# Mutational analysis of a nanobody against a DprA winged helix domain

The target was a DprA winged helix domain-containing protein from Acidobacteriota, possibly a single domain of it.

Target sequence: MTPEPTPRNEETLRRVQGEFLEMPGLRLTEPQARRLWGLDHDVCEALLQTLVDANFLFRTRDGAFMRVEQTPLRAGLRARTEKIAAA

Starting nanobody, numbered sequentially along the chain: QVQLQESGGGLVQAGGSLRLSCAASGSLSSFSMLGWYRQAPGKQRELVAVIAGRRTRYADSVKGRFTISRDNAKNTVYLQMDSLRPEDTAVYYCNAPSRYSPSEEYWGQGTQVTVSS

This is the structural model for those sequences.
């Protein structure tokens, strides 16, 4: 069972996700992420894990988090399929 | 290999201001996060300010007095320090995580800031 996010955690999650989208190649360890966003360990770990579970981020071998997708090939194919279906 | 070099430290009276600079030998746009840290004698190094993209964050002890900024064209990060207090006395370090191995971080040699009462 996935716990339901609170409004504060949900806003923070959207902000964190948006910053990874704005900064292609952003790589942060959990302590670096805590420093950047001013989060407690438990909150920061939960937010980062949520984004990993959603296949938005992955963990590197040296413990950093970064975006899964760098090239929108799959997104382009999905968008083309949706455009054809809508037409 | 990126080298970071701080400048702008010195001796200043309480209530005064200083601006620190951190020049990089490589492109700052290659770094996702840049920061200023400080270490007072006998204490652990502590975060002062960080910047990533347009986002900034400050230690509670310096909020409203210090401002971090960067100029990618000049490959320089700044820390504007206003309303300085004796407890701000420390060596200030510039920091950037490695792009390829973020657990590896580049550090400058440090610049001394001394605030007299």
């Amino acid at each position: 069972m996935t716990p339901e996010p609170t409004p504060r955690n949900e806003e923070t999650l959207r902000r964190v996700q948006g910053e990874f989208l704005e900064m292609p190649g952003l790589r942060l360890t959990e302590p670096q992420a805590r420093r950047l966003w001013g989060l407690d360990h438990d909150v920061c770990e939960a937010l980062l894990q949520t984004l990993v579970d959603a296949n938005f981020l992955f963990r590197t071998r040296d413990g950093a988090f970064m975006r899964v997708e760098q090239t929108p090939l799959r997104a382009g194919l999905r968008a083309r399929t949706e455009k054809i279906a809508a037409a | 290999q990126v080298q970071l070099q701080e400048s702008g430290g010195g001796l200043v009276q309480a209530g005064g201001s200083l601006r620190l600079s951190c020049a990089a030998s490589g492109s700052l746009s290659s770094f996702s996060m840049l920061g200023w840290y400080r270490q007072a004698p006998g204490k652990q190094r502590e975060l002062v300010a960080v910047i990533a993209g347009r986002r900034t964050r400050y230690a509670d002890s310096v909020k409203g007095r210090f401002t971090i900024s960067r100029d990618n064209a000049k490959n320089t990060v700044y820390l504007q320090m206003d309303s300085l207090r004796p407890e701000d006395t420390a060596v200030y370090y510039c920091n950037a995580p490695s792009r390829y191995s973020p657990s590896e971080e580049y550090w400058g040699q440090g610049t001394q800031v001394t605030v007299s009462s």

Every structure and binding outcome described here came from computation, and none from experiment.

Trial 1. The predicted affinity of the S32N variant came out about even with that of the starting design, which remained the parent. S32, in CDR1 of the nanobody, had only grazed target R27. The variant could not be placed reliably on the target, so the role of the asparagine was unclear, but the serine appeared to contribute little.

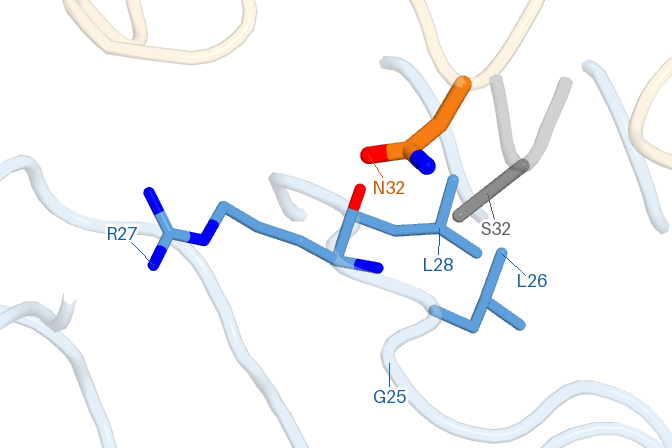
S32N near target G25, L26, R27 and L28, with the old side chain in gray, the new one in orange and target residues in blue. These views use one predicted model apiece and draw its polar contacts as dashes; the text goes by what most predictions agree on, which may be fewer bonds.

Trial 2. With A52G, G53E and R57K in CDR2 and P97Y in CDR3, predicted binding suffered. In the parent, A52 rested on target L36, G53 brushed target M23, and P97 lay against target Q32. R57 hydrogen-bonded to the backbone of target R35 and stretched across L36, W37 and G38. The variant had no dependable binding geometry. Removing the alanine methyl group or altering the hydrogen-bond donor at 57 could have been costly, but neither was tested alone.

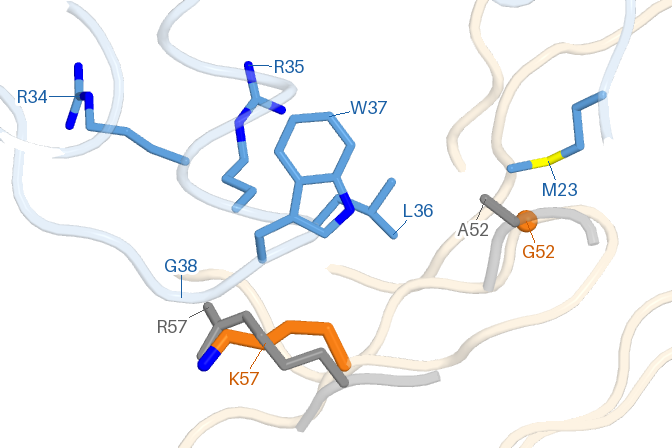
R57K and A52G, overlaid on the parent's pose, near target M23 and R35 to G38.

Trial 3. Upon mutation to V50R, G53L, R55N and S101T, the complex was predicted to form less readily. V50 of CDR2 had made nonpolar contact with target L36, while R55 leaned on the same leucine and formed a salt bridge with target E19. G53 was marginal, and S101 of CDR3 had no lasting contact. The variant's pose was uncertain. Plausibly, arginine was too large and polar for position 50, and the short, neutral asparagine could not replace an ion pair.

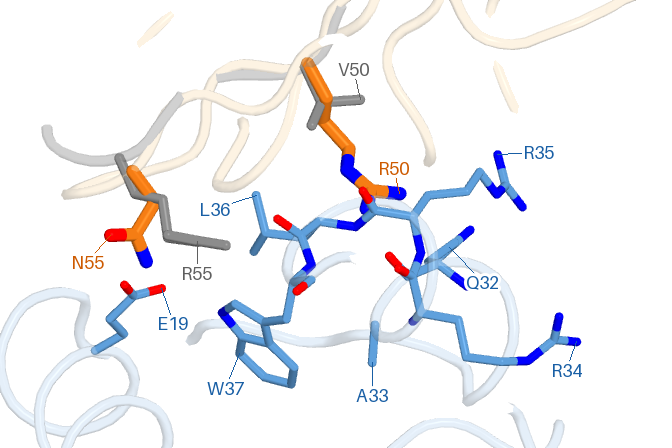
R55N and V50R, overlaid on the parent's pose, near target E19, Q32, R35 and L36.

Trial 4. When S32G, R55Y, P97F and S103T were introduced, the parent remained the better predicted binder. S32 and S103 had only skimmed target R27 and T29, respectively, so the more substantial changes were at 55 and 97. Tyrosine lacked the charge to pair with target E19, and phenylalanine put a large ring where a compact proline had met target Q32. No reliable pose emerged to distinguish these explanations.

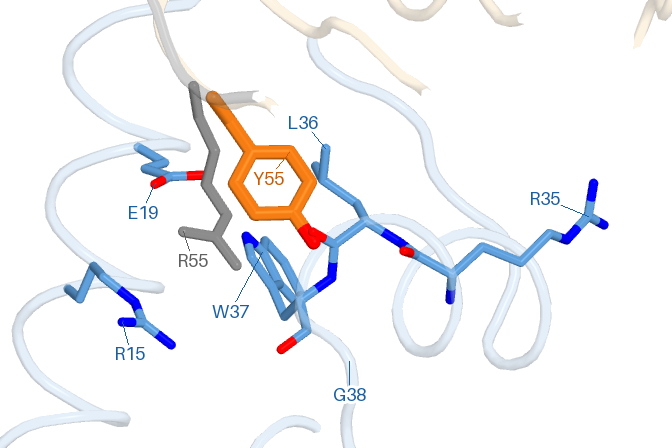
R55Y, overlaid on the parent's pose, near target R15, E19, L36 and W37.

Trial 5. The R57M variant, set against the parent, came out behind in predicted affinity. Methionine is long and flexible enough to mimic the aliphatic stem of arginine, but its side chain cannot donate a hydrogen bond to the backbone of target R35. Although the variant's placement was unresolved, this single mutation suggested that nonpolar contact with target L36, W37 and G38 was not enough at this position.

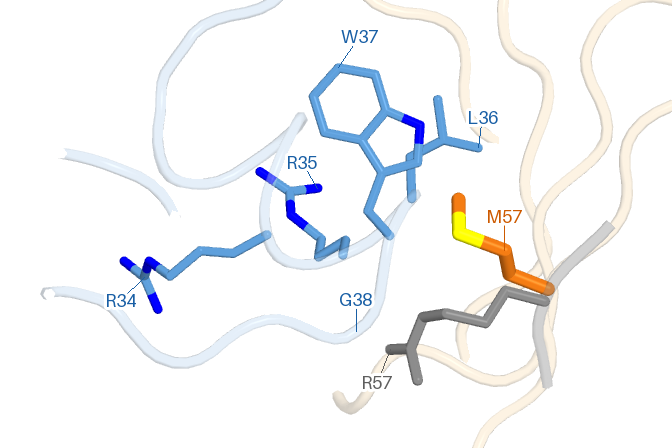
R57M, overlaid on the parent's pose, near target R34 to G38.

Trial 6. With S32F in CDR1 and P97D, P102N and S103D in CDR3, modelled binding weakened. Apart from P97 on target Q32, the replaced residues had made only glancing contacts, P102 with target R27, T29, Q32, D62 and A64. The new side chains could not be located with confidence. Losing both prolines may have loosened CDR3, and the added acids may have been unwelcome in a loop that approached target D62.

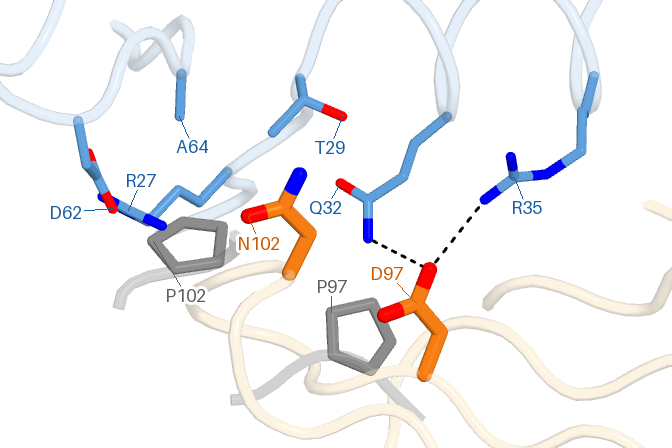
P102N and P97D near target R27, T29, Q32, R35, D62 and A64.

Trial 7. Upon introduction of G53S, R55Q, R57Y and E105Q, the complex was expected to form less readily. In the parent, E105 of CDR3 hydrogen-bonded to target Q32 and formed a salt bridge with target R35. Glutamine can hydrogen-bond but carries no charge, so neither this ion pair nor that between R55 and target E19 could survive. The donor at 57 was changed as well. These losses offered a likely explanation, though no trustworthy pose confirmed it.

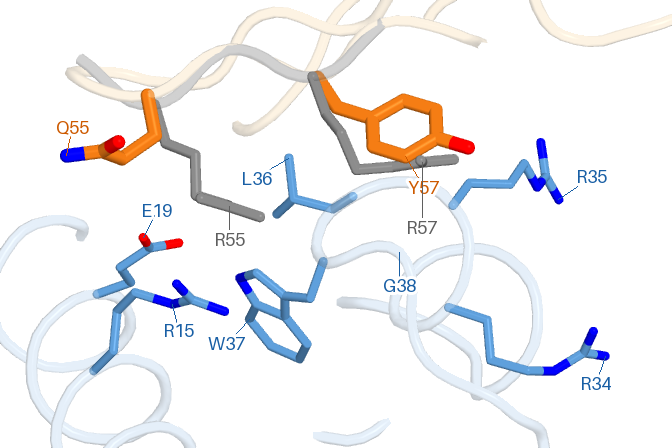
R55Q and R57Y, overlaid on the parent's pose, near target R15, E19 and R35 to G38.

Trial 8. The combination of V50S, G53S, R99Y and Y100L left the parent as the stronger predicted binder. G53 and R99 had been at the fringe, near target M23 and R27, respectively, and Y100 had no persistent partner. The clearest chemical loss was the nonpolar surface that V50 offered to target L36. That remained an inference, since the mutations came together and the variant's orientation was in doubt.

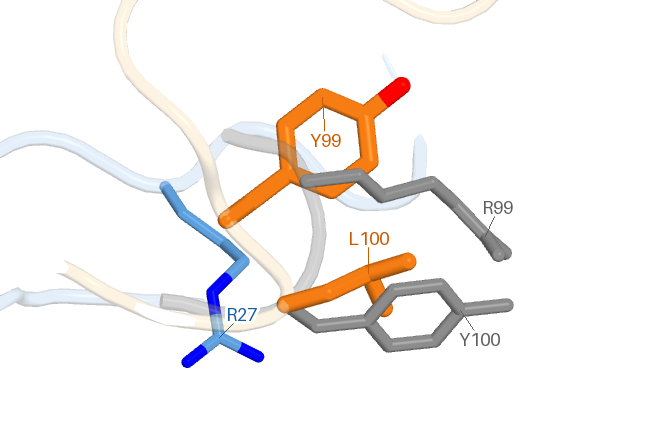
R99Y and Y100L, overlaid on the parent's pose, near target R27.

Trial 9. The predicted affinity of the F31L variant came out ahead of the parent's. F31, in CDR1, had made no stable contact with the target, whereas leucine settled against target M23, G25 and L26. The smaller, branched side chain apparently fitted this largely nonpolar loop better than the phenyl ring had. The variant became the parent.

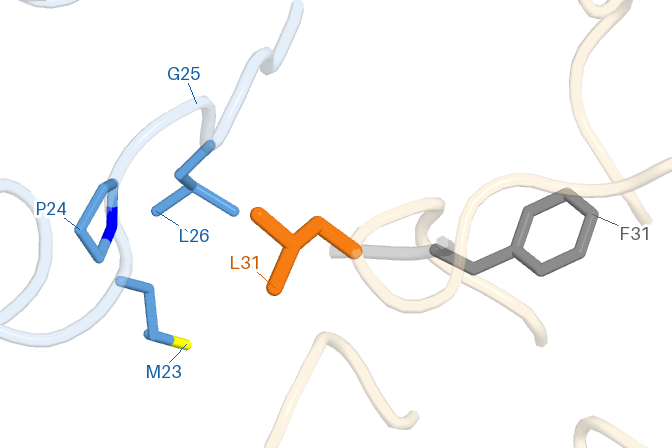
F31L beside target M23, P24, G25 and L26.

Trial 10. With R57K, P97R, Y100F and E105M, predicted binding suffered severely. P97 and Y100 had lightly touched target Q32 and D62, respectively, while R57 and E105 held target R35 by its backbone and side chain. Methionine removed the salt bridge, and the arginine at 97 probably added positive charge near that same target residue. The variant gave no credible pose, so the cost could not be apportioned.

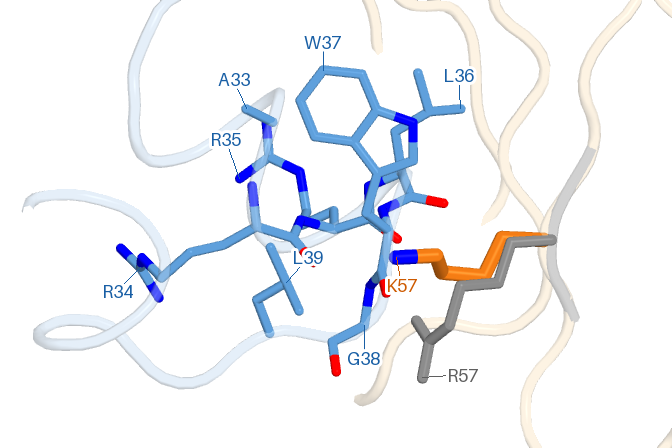
R57K, overlaid on the parent's pose, near target A33 to L39.

Trial 11. Upon mutation to R57N and P102W, the complex was predicted to form more readily. N57 gave up contact with target W37 and G38 but kept the hydrogen bond to the R35 backbone and the packing on L36, so a short, neutral donor could serve here. P102 had rested on target R27, with its backbone hydrogen-bonded to target Q32. Tryptophan preserved these interactions, extended the packing to target A64, and added hydrogen bonds to the R27 backbone, to Q32 and, through its own backbone, to D62. The richer contacts pointed to W102, although the mutations were not separated. Both were carried forward.

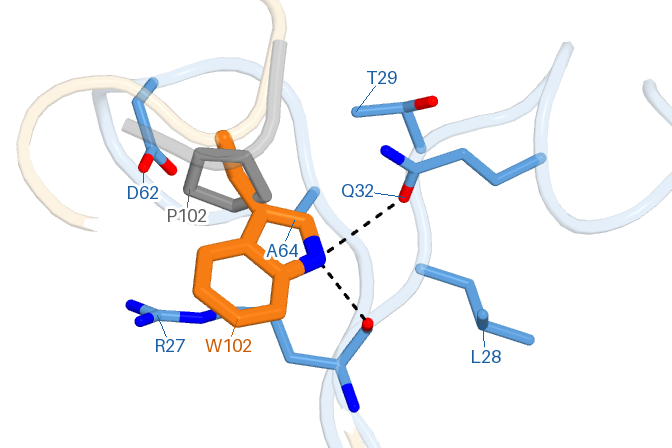
P102W among target R27, L28, T29, Q32, D62 and A64.

Trial 12. When R55K, N57K, S103Q and E105A were combined, the parent was by far the better predicted binder. Lysine kept the charge at 55, opposite target E19, and S103 had been only loosely associated with target T29 and D62. Alanine at 105, however, could bond to neither target Q32 nor R35, and lysine at 57 replaced the amide that held the R35 backbone. With no settled pose, disruption around R35 was a reasonable but unproven cause.

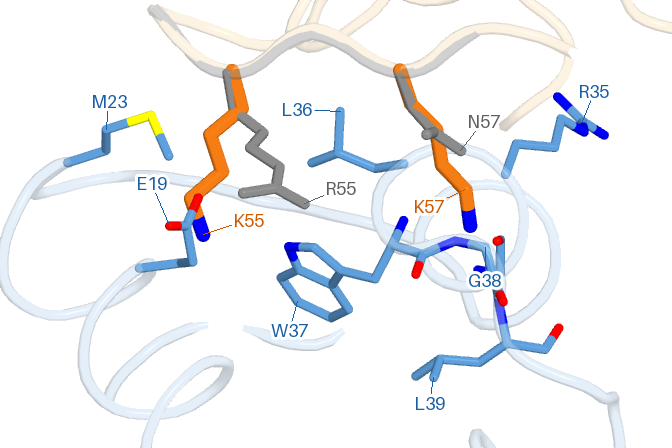
R55K and N57K, overlaid on the parent's pose, near target E19, M23 and R35 to G38.

Trial 13. The variant carrying S32M, R55K, Y100S and S101D came out ahead in predicted affinity. K55 retained the salt bridge with target E19 and the contact with L36, lost contact with W37, and still lay near the like charge of target R15. M32 had no regular partner, and S100 grazed target D62 as the tyrosine had. D101 brought a negative charge close to D62, which would ordinarily be unfavorable. The contacts did not explain the gain. All four mutations passed into the new parent.

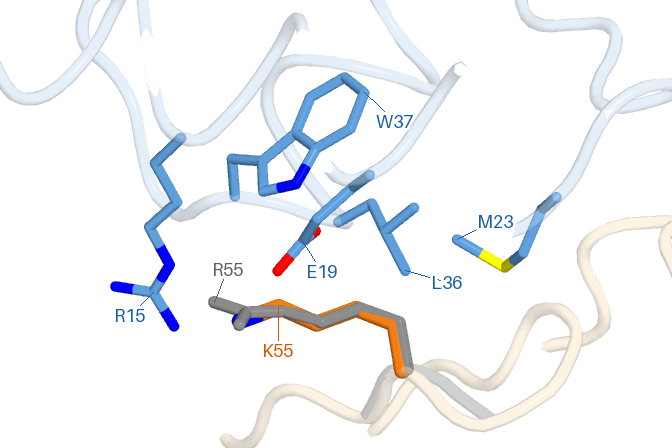
R55K near target R15, E19, M23, L36 and W37.

Trial 14. With L31Y and K55R, predicted binding was essentially unaffected, and the parent was kept. Tyrosine covered target M23, G25 and L26 as leucine had and also reached P24, so an aromatic ring could be accommodated at 31 despite the earlier lack of contact by phenylalanine. Arginine maintained the salt bridge with target E19 and regained W37. Unless opposing effects cancelled, the extra contacts added little.

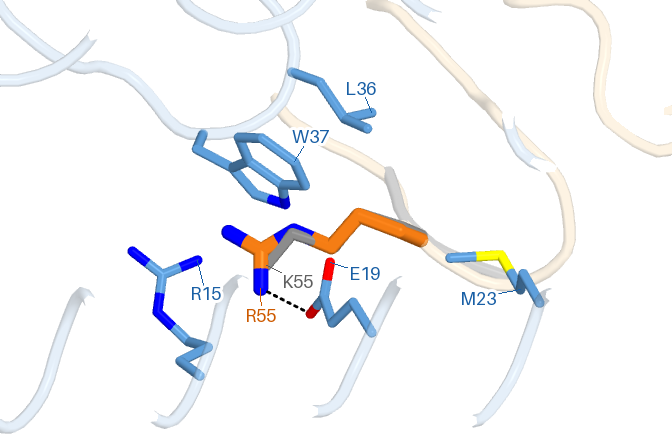
K55R near target R15, E19, M23, L36 and W37.

Trial 15. Upon introduction of L31P and S103G, the complex was predicted to form far less readily. Proline only skimmed the target loop from M23 to L26, and G103 lost the serine's faint contact with target T29. The neighboring W102 lost its packing on target R27, its hydrogen bond to that residue's backbone, and its own backbone bond to target Q32. A new contact between nanobody M33 and target L36 did not compensate. Proline restricts a backbone and glycine frees it, so either could have displaced the binding loops.

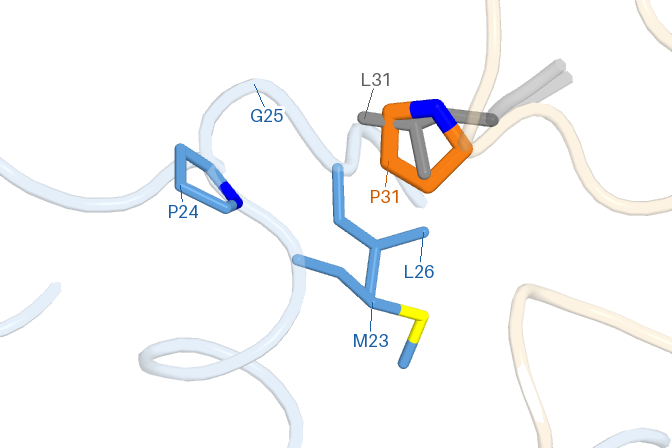
L31P beside target M23, P24, G25 and L26.

Trial 16. When D101G was made alone, the parent remained the better predicted binder. Glycine removed the like charge near target D62 and barely reached that residue, while elsewhere nanobody M33 lost its packing on target L28. Relief of the apparent repulsion thus brought no net benefit. The aspartate may have helped to shape CDR3, or glycine may have made the loop too mobile.

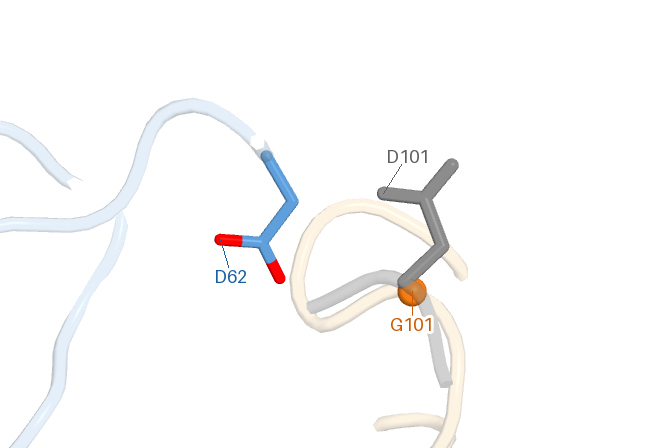
D101G near target D62.

The best design was the one from trial 13, which differed from the start by F31L, S32M, R55K, R57N, Y100S, S101D and P102W. It was predicted to bind far better than the starting nanobody, with moderate confidence in the modelled interface.

Final sequence: QVQLQESGGGLVQAGGSLRLSCAASGSLSSLMMLGWYRQAPGKQRELVAVIAGRKTNYADSVKGRFTISRDNAKNTVYLQMDSLRPEDTAVYYCNAPSRSDWSEEYWGQGTQVTVSS

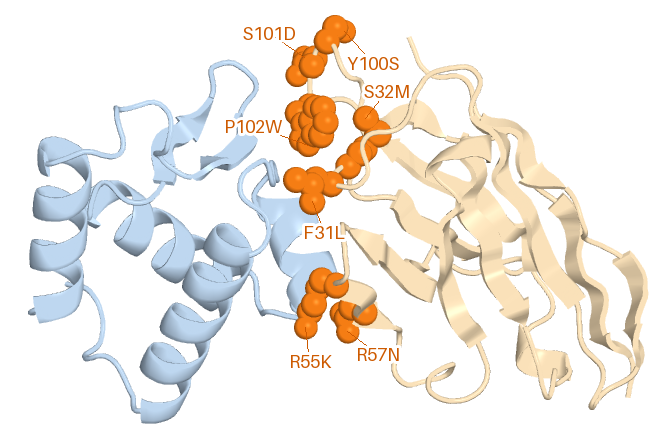
The final complex, with the target in pale blue, the nanobody in pale orange and side chains that differ from the start as orange spheres.

The predictions favored a binder that engaged the target's helical R35 and L36 with complementary chemistry. Target R35 took a salt bridge from E105, a hydrogen bond from framework Y37, packing from L47 and V50, and a hydrogen bond to its backbone from asparagine or arginine at 57. Target L36 was covered by the small nonpolar V50 and A52, together with residues 55 and 57. Position 55 suited a long cation, lysine or arginine, to pair with target E19. Around this center, the models favored leucine, or possibly tyrosine, at 31 against target M23 to L26, M33 against target L28 and Q32, and tryptophan at 102 to pack and hydrogen-bond among target R27, Q32, D62 and A64.

The clearest changes to avoid were methionine at 57 and glycine at 101, each predicted to weaken binding on its own. Removing the charge at 55 or 105, placing polar residues at 50, replacing P97, and pairing proline at 31 with glycine at 103 were also disfavored, although the evidence for these came only from combined mutations.